Mutations in a helical minibinder against an HU domain-containing protein

A phenylalanine set in a loop, close in sequence to helical residues both nonpolar and acidic, marked the site considered here. The target was an HU domain-containing protein from Marinilabiliales, and the binder was a 64-residue design with two helices.

Target sequence: MSVEYKIVKYASPGVKGGGKYKYYPRITNRKTVKMKELCEHIALMSTFSEGDVMGVLHTFITEIPDLLKDNCSIDLEGLGIFSLHASGEGCDTEEEVTARKITNTKIAFRPSKRLKAEVSGAKFIKSRNIK

Starting binder: SRRRIRFERKLLRMLAPELAHLRRKINDMTAAGADPEDIRRHQWLHDFLAGIYAAFAEMLRRET

This is the structural model for those sequences.
């Protein structure tokens, strides 16, 4: 179990006449686990069929917008918390603050301490595809 | 809506037995001295499904 990286080269900005290059690691060759593959894995650890897992997960995902719009944060314990954040421009008086002043909304995810601690032990290996 | 409430109740009825099953499986694995990594993976799955259960239970409580 390891995370692959490659080495990339960038010139230092603003250096005239042949800038100093620096070399940086960049994560590469990520595999994407799709929903079907995830459901197969969960079904193997449970009494659920793949279809049951898909039904639960698909339903949960489609309910996320409704939960957030119903003034809820979604706490997935060991994973983290989904929340709706919103802001707008300031007003000179309290009476000027209305819902129409809320112009910037985003969905935020706060990873749990447990998740961050588990990931911090990641091993990094250099990708073989450099040449 | 009444359709949403019925659906949420169905999901809770489906999740509750699975959470109980996972608890028993984790206990049995622990007693048998199973691989700690496998025990930890099942605990993560249990905790994740418990979070989903709690989310639907809260939504149902707010709607009723």
């Amino acid at each position: 179990m390891s995370v692959e990286y490659k080495i990339v080269k960038y010139a230092s900005p603003g250096v005239k006449g042949g800038g100093k290059y620096k070399y940086y690691p960049r994560i590469t060759n990520r595999k994407t686990v799709k929903m079907k593959e995830l459901c197969e894995h969960i079904a193997l650890m449970s009494t659920f069929s793949e279809g049951d897992v898909m039904g639960v997960l698909h339903t949960f995902i489609t309910e996320i917008p409704d939960l957030l719009k119903d003034n809820c944060s979604i706490d997935l314990e060991g994973l983290g918390i989904f929340s709706l954040h919103a802001s707008g421009e300031g007003c000179d008086t309290e009476e000027e603050v209305t819902a129409r002043k809320i112009t910037n909304t985003k969905i935020a995810f706060r990873p749990s301490k447990r998740l961050k601690a588990e990931v911090s032990g990641a091993k990094f290996i250099k990708s073989r595809n450099i040449k | 809506s009444r359709r949403r409430i019925r659906f949420e109740r169905k999901l809770l009825r489906m999740l509750a037995p699975e959470l109980a099953h996972l608890r028993r499986k984790i206990n049995d694995m622990t007693a048998a001295g199973a691989d700690p990594e496998d025990i930890r993976r099942h605990q993560w799955l249990h905790d994740f499904l418990a979070g989903i259960y709690a989310a639907f239970a809260e939504m149902l409580r707010r709607e009723t």

All structures were computed, and each mutation's effect was inferred from the predicted interface rather than measured. Each mutant was made from, and compared with, the best design so far, called the parent.

1. F7T, in the binder's first helix, ranked far better and became the parent. The starting design had no reliable placement on the target, whereas the mutant settled with Thr7 just grazing target Thr59. Since threonine contributed so little contact, the gain probably came from removing an obstructing ring.

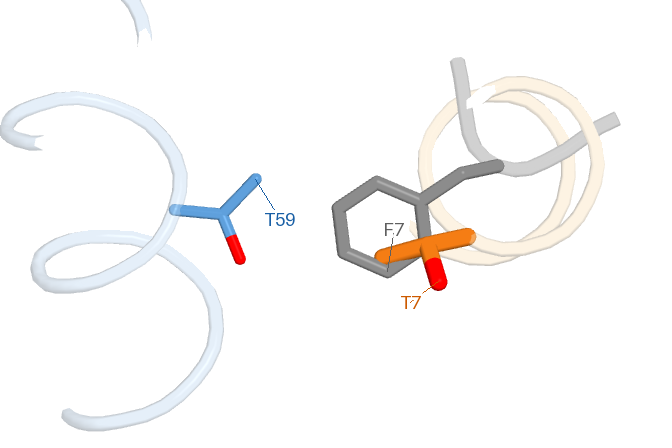
F7T beside target Thr59, with the old side chain in gray, the new one in orange and target residues in blue. These views use one predicted model apiece and draw its polar contacts as dashes; the text follows the consensus of the predictions, so the two can differ.

2. L11Y, a turn along the same helix, improved predicted binding and was carried forward. Leu11 had rested against target Val56 and Thr59, and tyrosine also reached Gly55. Glycine leaves an open patch on a helix, which a broad ring may cover well. That apparently outweighed the loss of binder Phe48's packing with target Leu76 and of binder Arg62's hydrogen bond to the target Asp70 backbone.

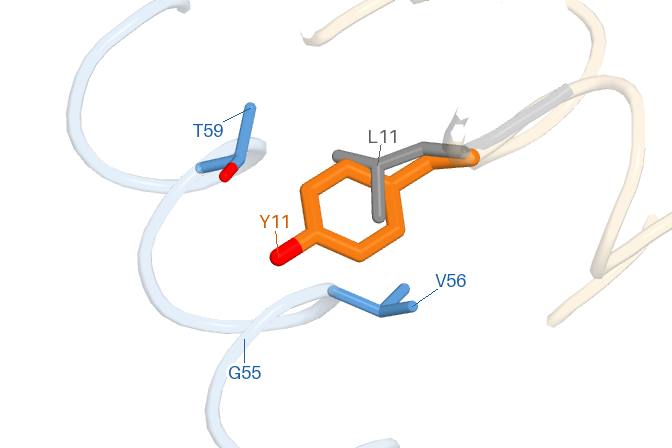
L11Y with target Gly55, Val56 and Thr59.

3. M14E, R41L, F48W and F56Q together ranked far worse, leaving no dependable model of the complex. In the parent, binder Met14 lay against target Phe48 and Asp52, while binder Arg41 only brushed target Met45. The binder's own Phe48 met target Leu57 and Leu79, and its Phe56 met target Thr59, Phe60 and Glu63. Repulsion between glutamate and Asp52, crowding by tryptophan and lost nonpolar packing at position 56 were all plausible, but could not be separated.

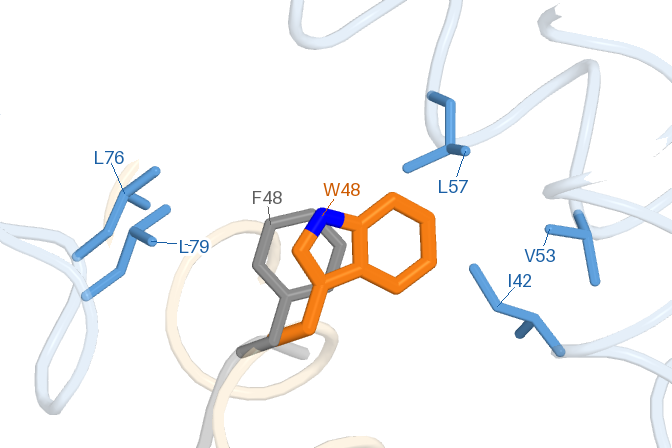
F48W superimposed on the parent's pose, with target Ile42, Val53, Leu57, Leu76 and Leu79.

4. L45F, in the second helix, was predicted to be very harmful. Leu45 had nestled against target Ile42 and Met45, but the mutant could not be placed with confidence. Both side chains are hydrophobic, so the likely difficulty was the ring's size and shape.

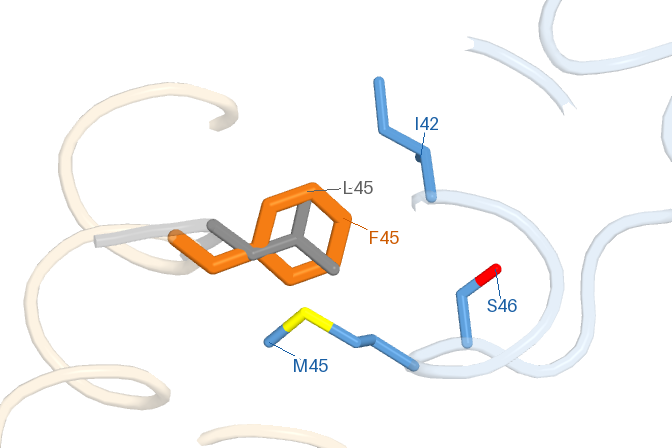
L45F near target Ile42, Met45 and Ser46.

5. With H21N, in the first helix, predicted binding was reduced. Histidine had leaned on Thr47 in the target loop, which the smaller asparagine scarcely reached. Binder Trp44 also lost its hydrogen bond to target Glu118, so the cost may not have been entirely local.

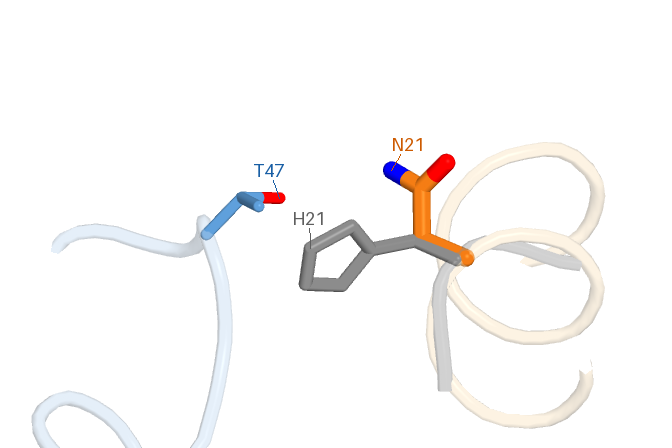
H21N next to target Thr47.

6. E63R, near the end of the second helix, left predicted binding essentially unchanged and was not kept. The binder's glutamate had made no persistent contact, while arginine formed salt bridges with target Glu63 and Asp66. Charge pairs exposed to water often yield little net benefit, which may have been the case here.

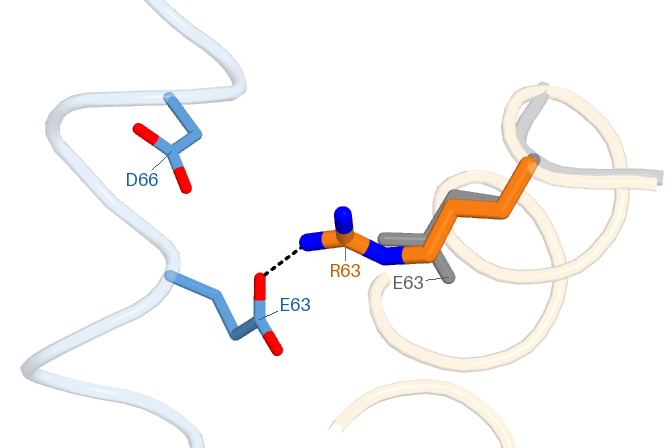
Binder E63R with target Glu63 and Asp66.

7. R4K, early in the first helix, was predicted to be harmless, though without a clear gain, and the parent stayed. Lysine preserved arginine's salt bridge to target Asp66, suggesting that either positive side chain could serve. Binder Arg62 regained its hydrogen bond to the target Asp70 backbone, to no evident advantage.

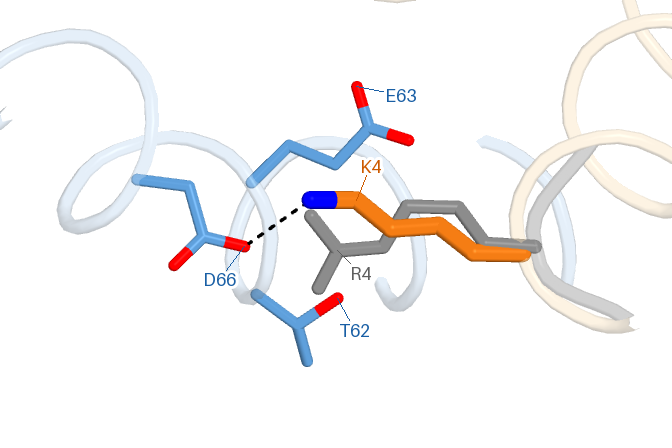
R4K alongside target Thr62, Glu63 and Asp66.

8. The E8Y mutant was predicted to bind more weakly. Glu8, in the first helix, had lain against target Glu63 despite their like charges. Tyrosine kept that packing and added a hydrogen bond, and binder Tyr11 gained one to the target Gly55 backbone. Although binder Phe56 lost touch with target Glu63, these mostly favorable-looking changes did not explain the result.

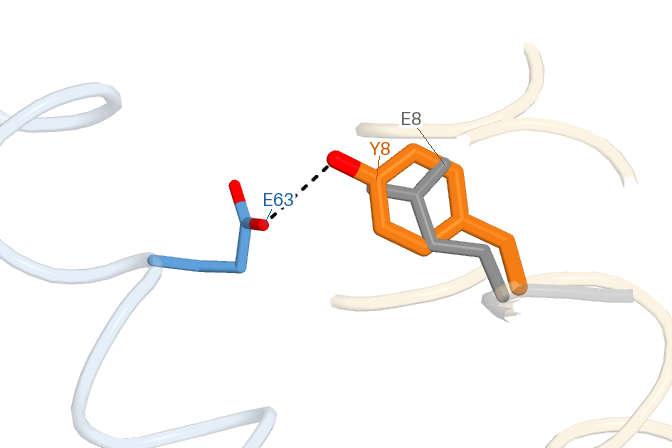
E8Y beside target Glu63.

9. H42I, in the second helix, ranked about level with the parent and was not retained. Isoleucine lay against target Met45 as histidine had, and binder Arg62 recovered its hydrogen bond to the target Asp70 backbone. The Met45 contact seemed to accept quite different side chains.

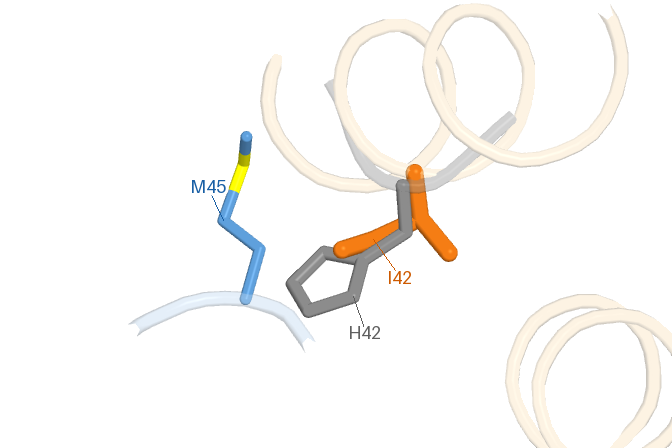
H42I with target Met45.

10. With I52P, the modelled interface deteriorated severely. Ile52 had covered target Val56 and Phe60, and the mutant had no well-defined binding position. Proline lacks the backbone amide hydrogen that a helix relies on, so it probably distorted the second helix as well as removing hydrophobic contact.

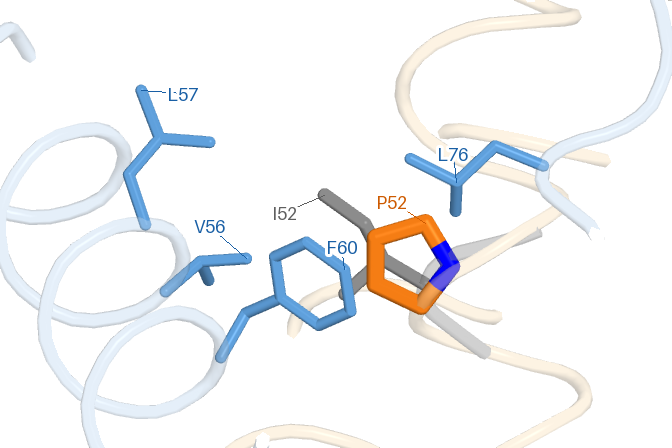
I52P superimposed on the parent's pose, with target Val56, Leu57, Phe60 and Leu76.

11. R4M, Y11N, H42Y and R62H in combination greatly reduced predicted binding. Met4 could not keep the salt bridge to target Asp66, and Asn11 lost target Gly55 and only skimmed Val56 and Thr59. Tyr42 still met target Met45, while His62 replaced a salt bridge to target Asp70 with a hydrogen bond and packing. Binder Arg40 also lost its salt bridge to target Glu118. Positions 4 and 11 were reasonable suspects, but this mutant isolated neither.

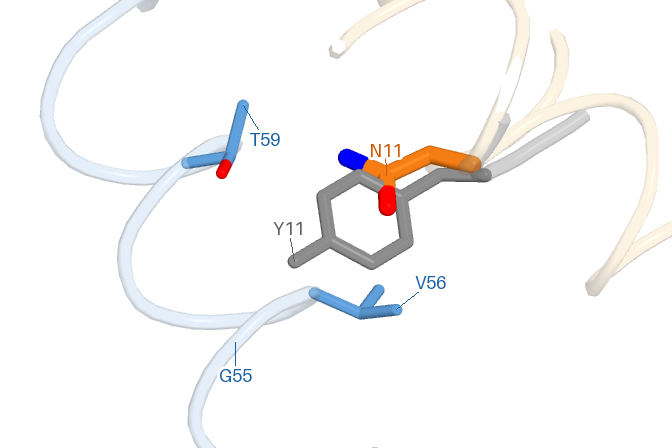
Y11N near target Gly55, Val56 and Thr59.

12. L15F, in the first helix, ranked far worse. Leucine had fitted against target Phe48 and Val56, whereas phenylalanine gave no trustworthy arrangement of the chains. As at binder position 45, a space suited to leucine was probably too tight for a rigid ring.

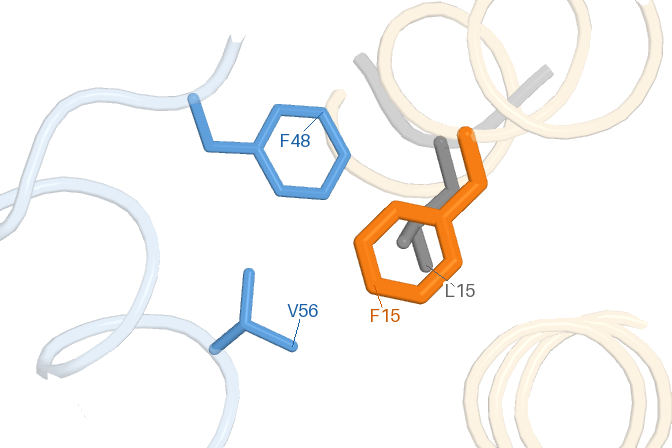
L15F with target Phe48 and Val56.

13. The mutant carrying E8N, Y11H, L15V and W44Y was predicted to bind far more weakly, and its placement became uncertain. In the parent, Trp44 spanned target Gly78, Arg114, Leu115 and Glu118, hydrogen bonding to the last. The other mutations shrank binder side chains facing target Glu63 and the patch formed by Phe48, Gly55, Val56 and Thr59. A cumulative loss of packing was plausible, with no single mutation identifiable as the cause.

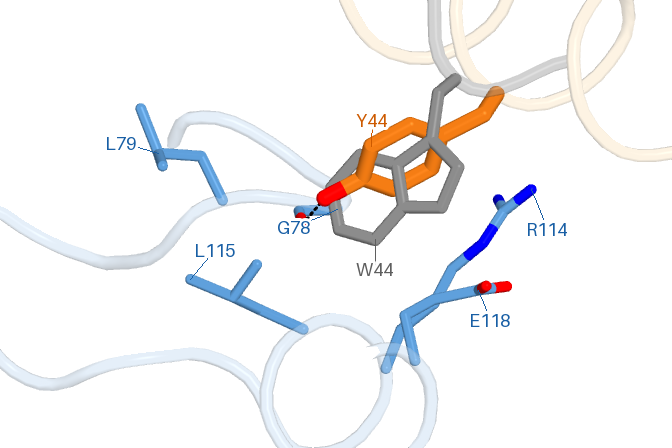
W44Y among target Gly78, Leu79, Arg114, Leu115 and Glu118.

14. R4V was predicted to be harmful. The salt bridge to target Asp66 disappeared, valine made only glancing contact with target Glu63, and binder Trp44 lost its hydrogen bond to target Glu118. Taken with the tolerance of lysine, this suggested that position 4 needed a long, positive side chain opposite these acidic residues.

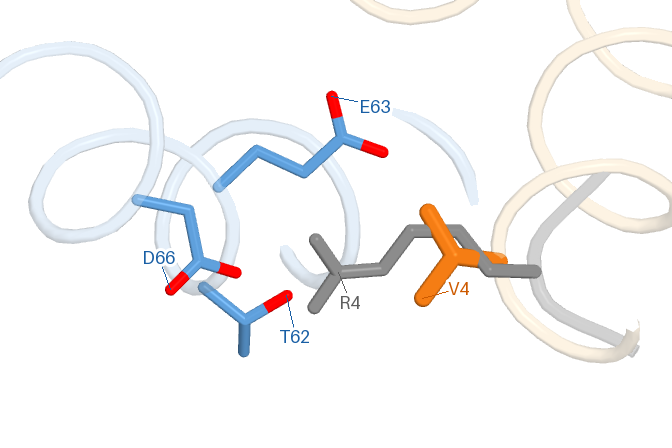
R4V alongside target Thr62, Glu63 and Asp66.

15. With E8L, L49F, M59A and E63R, the modelled interface improved, and all four passed into the new parent. Leu8 kept contact with target Glu63 without the like charge. In the second helix, Phe49 reached target Ile42 and Phe48, where leucine had made no lasting contact. Ala59 retained target Glu63 but gave up Asp66 and Leu67, and Arg63 formed salt bridges with target Glu63 and Asp66. Binder Trp44 lost its hydrogen bond to target Glu118. E63R alone had been neutral, so new packing and relieved repulsion were likelier explanations, though neither was tested separately in this form.

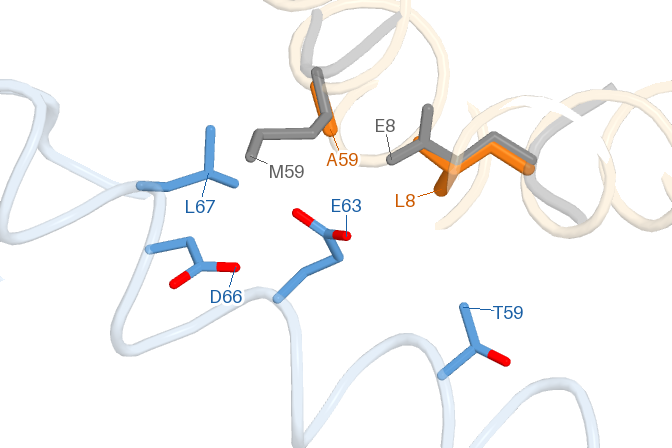
M59A and E8L with target Thr59, Glu63, Asp66 and Leu67.

16. M14K, in the first helix, made little difference to predicted binding and was not carried forward. Lysine preserved methionine's packing against target Phe48 and Asp52 and added a salt bridge to the aspartate. Contact with target Thr59 shifted from binder Tyr11 to Thr7. The cost of drawing a charge out of water may have offset the new attraction.

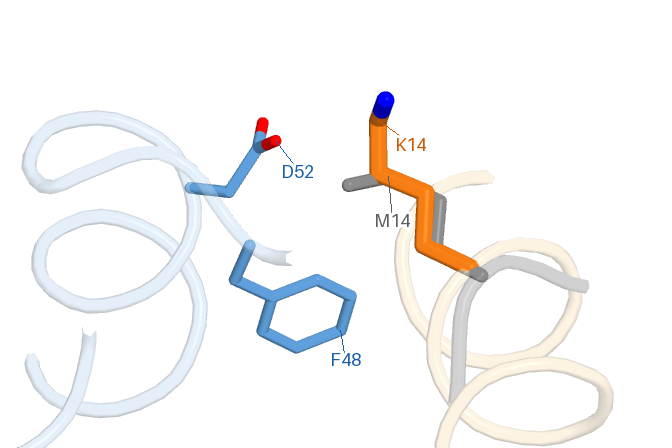
M14K beside target Phe48 and Asp52.

17. F56I, in the second helix, ranked about the same, and the parent was retained. The ring had touched target Val56, Thr59 and Phe60, whereas isoleucine kept only Thr59. Binder Arg4 gained a hydrogen bond to the target Thr59 backbone and packing against target Glu63, which perhaps compensated.

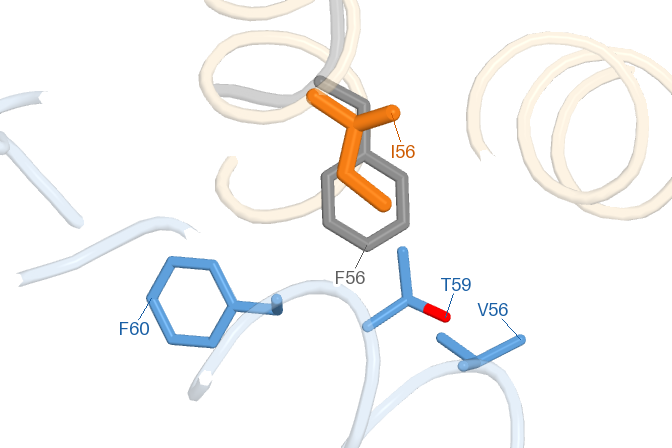
F56I near target Val56, Thr59 and Phe60.

18. E18Q, W44H, F49R and A59Y together were predicted to be very harmful, and no convincing complex emerged. In the parent, Glu18 lay along target Ser46, Thr47 and Phe48, hydrogen bonding to the threonine's backbone and side chain. The mutations neutralized this glutamate, shrank the ring facing target Leu115, put a charge opposite target Ile42 and Phe48, and added bulk beside target Glu63. Any of these could have contributed.

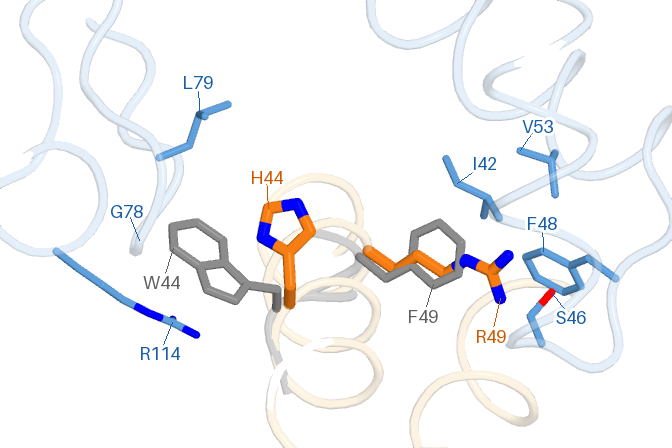
W44H and F49R superimposed on the parent's pose, with target residues including Ile42, Phe48, Gly78 and Arg114.

The best design overall was mutant 15, which carried F7T, E8L, L11Y, L49F, M59A and E63R and ranked far better than the start, with a confidently predicted interface.

Final binder: SRRRIRTLRKYLRMLAPELAHLRRKINDMTAAGADPEDIRRHQWLHDFFAGIYAAFAEALRRRT

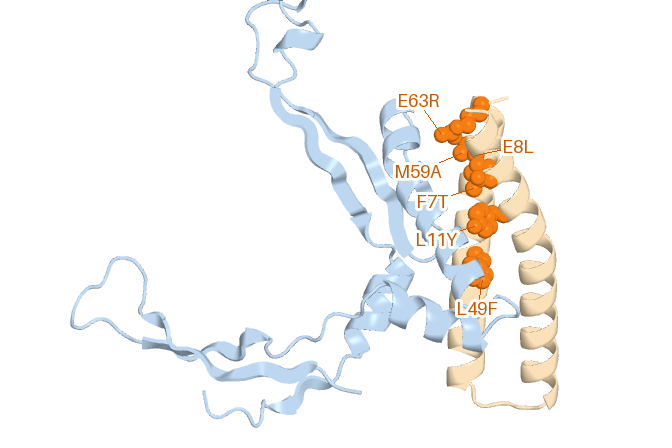
The whole final complex, with the target in pale blue, the binder in pale orange and side chains that differ from the start as orange spheres.

For this target, the predictions favored a closely fitted hydrophobic center. Binder Leu15 and Phe49 met the target's loop residue Phe48, binder Leu45 covered target Ile42 and Met45, and binder Phe48 and Ile52 lay along target Val56, Leu57 and Phe60. Single mutations supported a small side chain at binder position 7, tyrosine at 11 over target Gly55, and histidine at 21 against target Thr47. Binder Glu18 and Trp44 made broad contacts but were changed only in groups, just as Leu8, Phe49 and Ala59 were favored only in combination.

Near the target's acidic Glu63, Asp66 and Asp70, the predictions favored arginine or lysine at binder position 4, and binder Arg62 and Arg63 supplied further complementary charge. Adding salt bridges alone, at binder position 14 or 63, brought no clear gain, and positions 42 and 56 tolerated isoleucine. The changes to avoid in the binder, as modelled, were phenylalanine at 7, 15 or 45, tyrosine at 8, proline at 52 and loss of the positive charge at 4.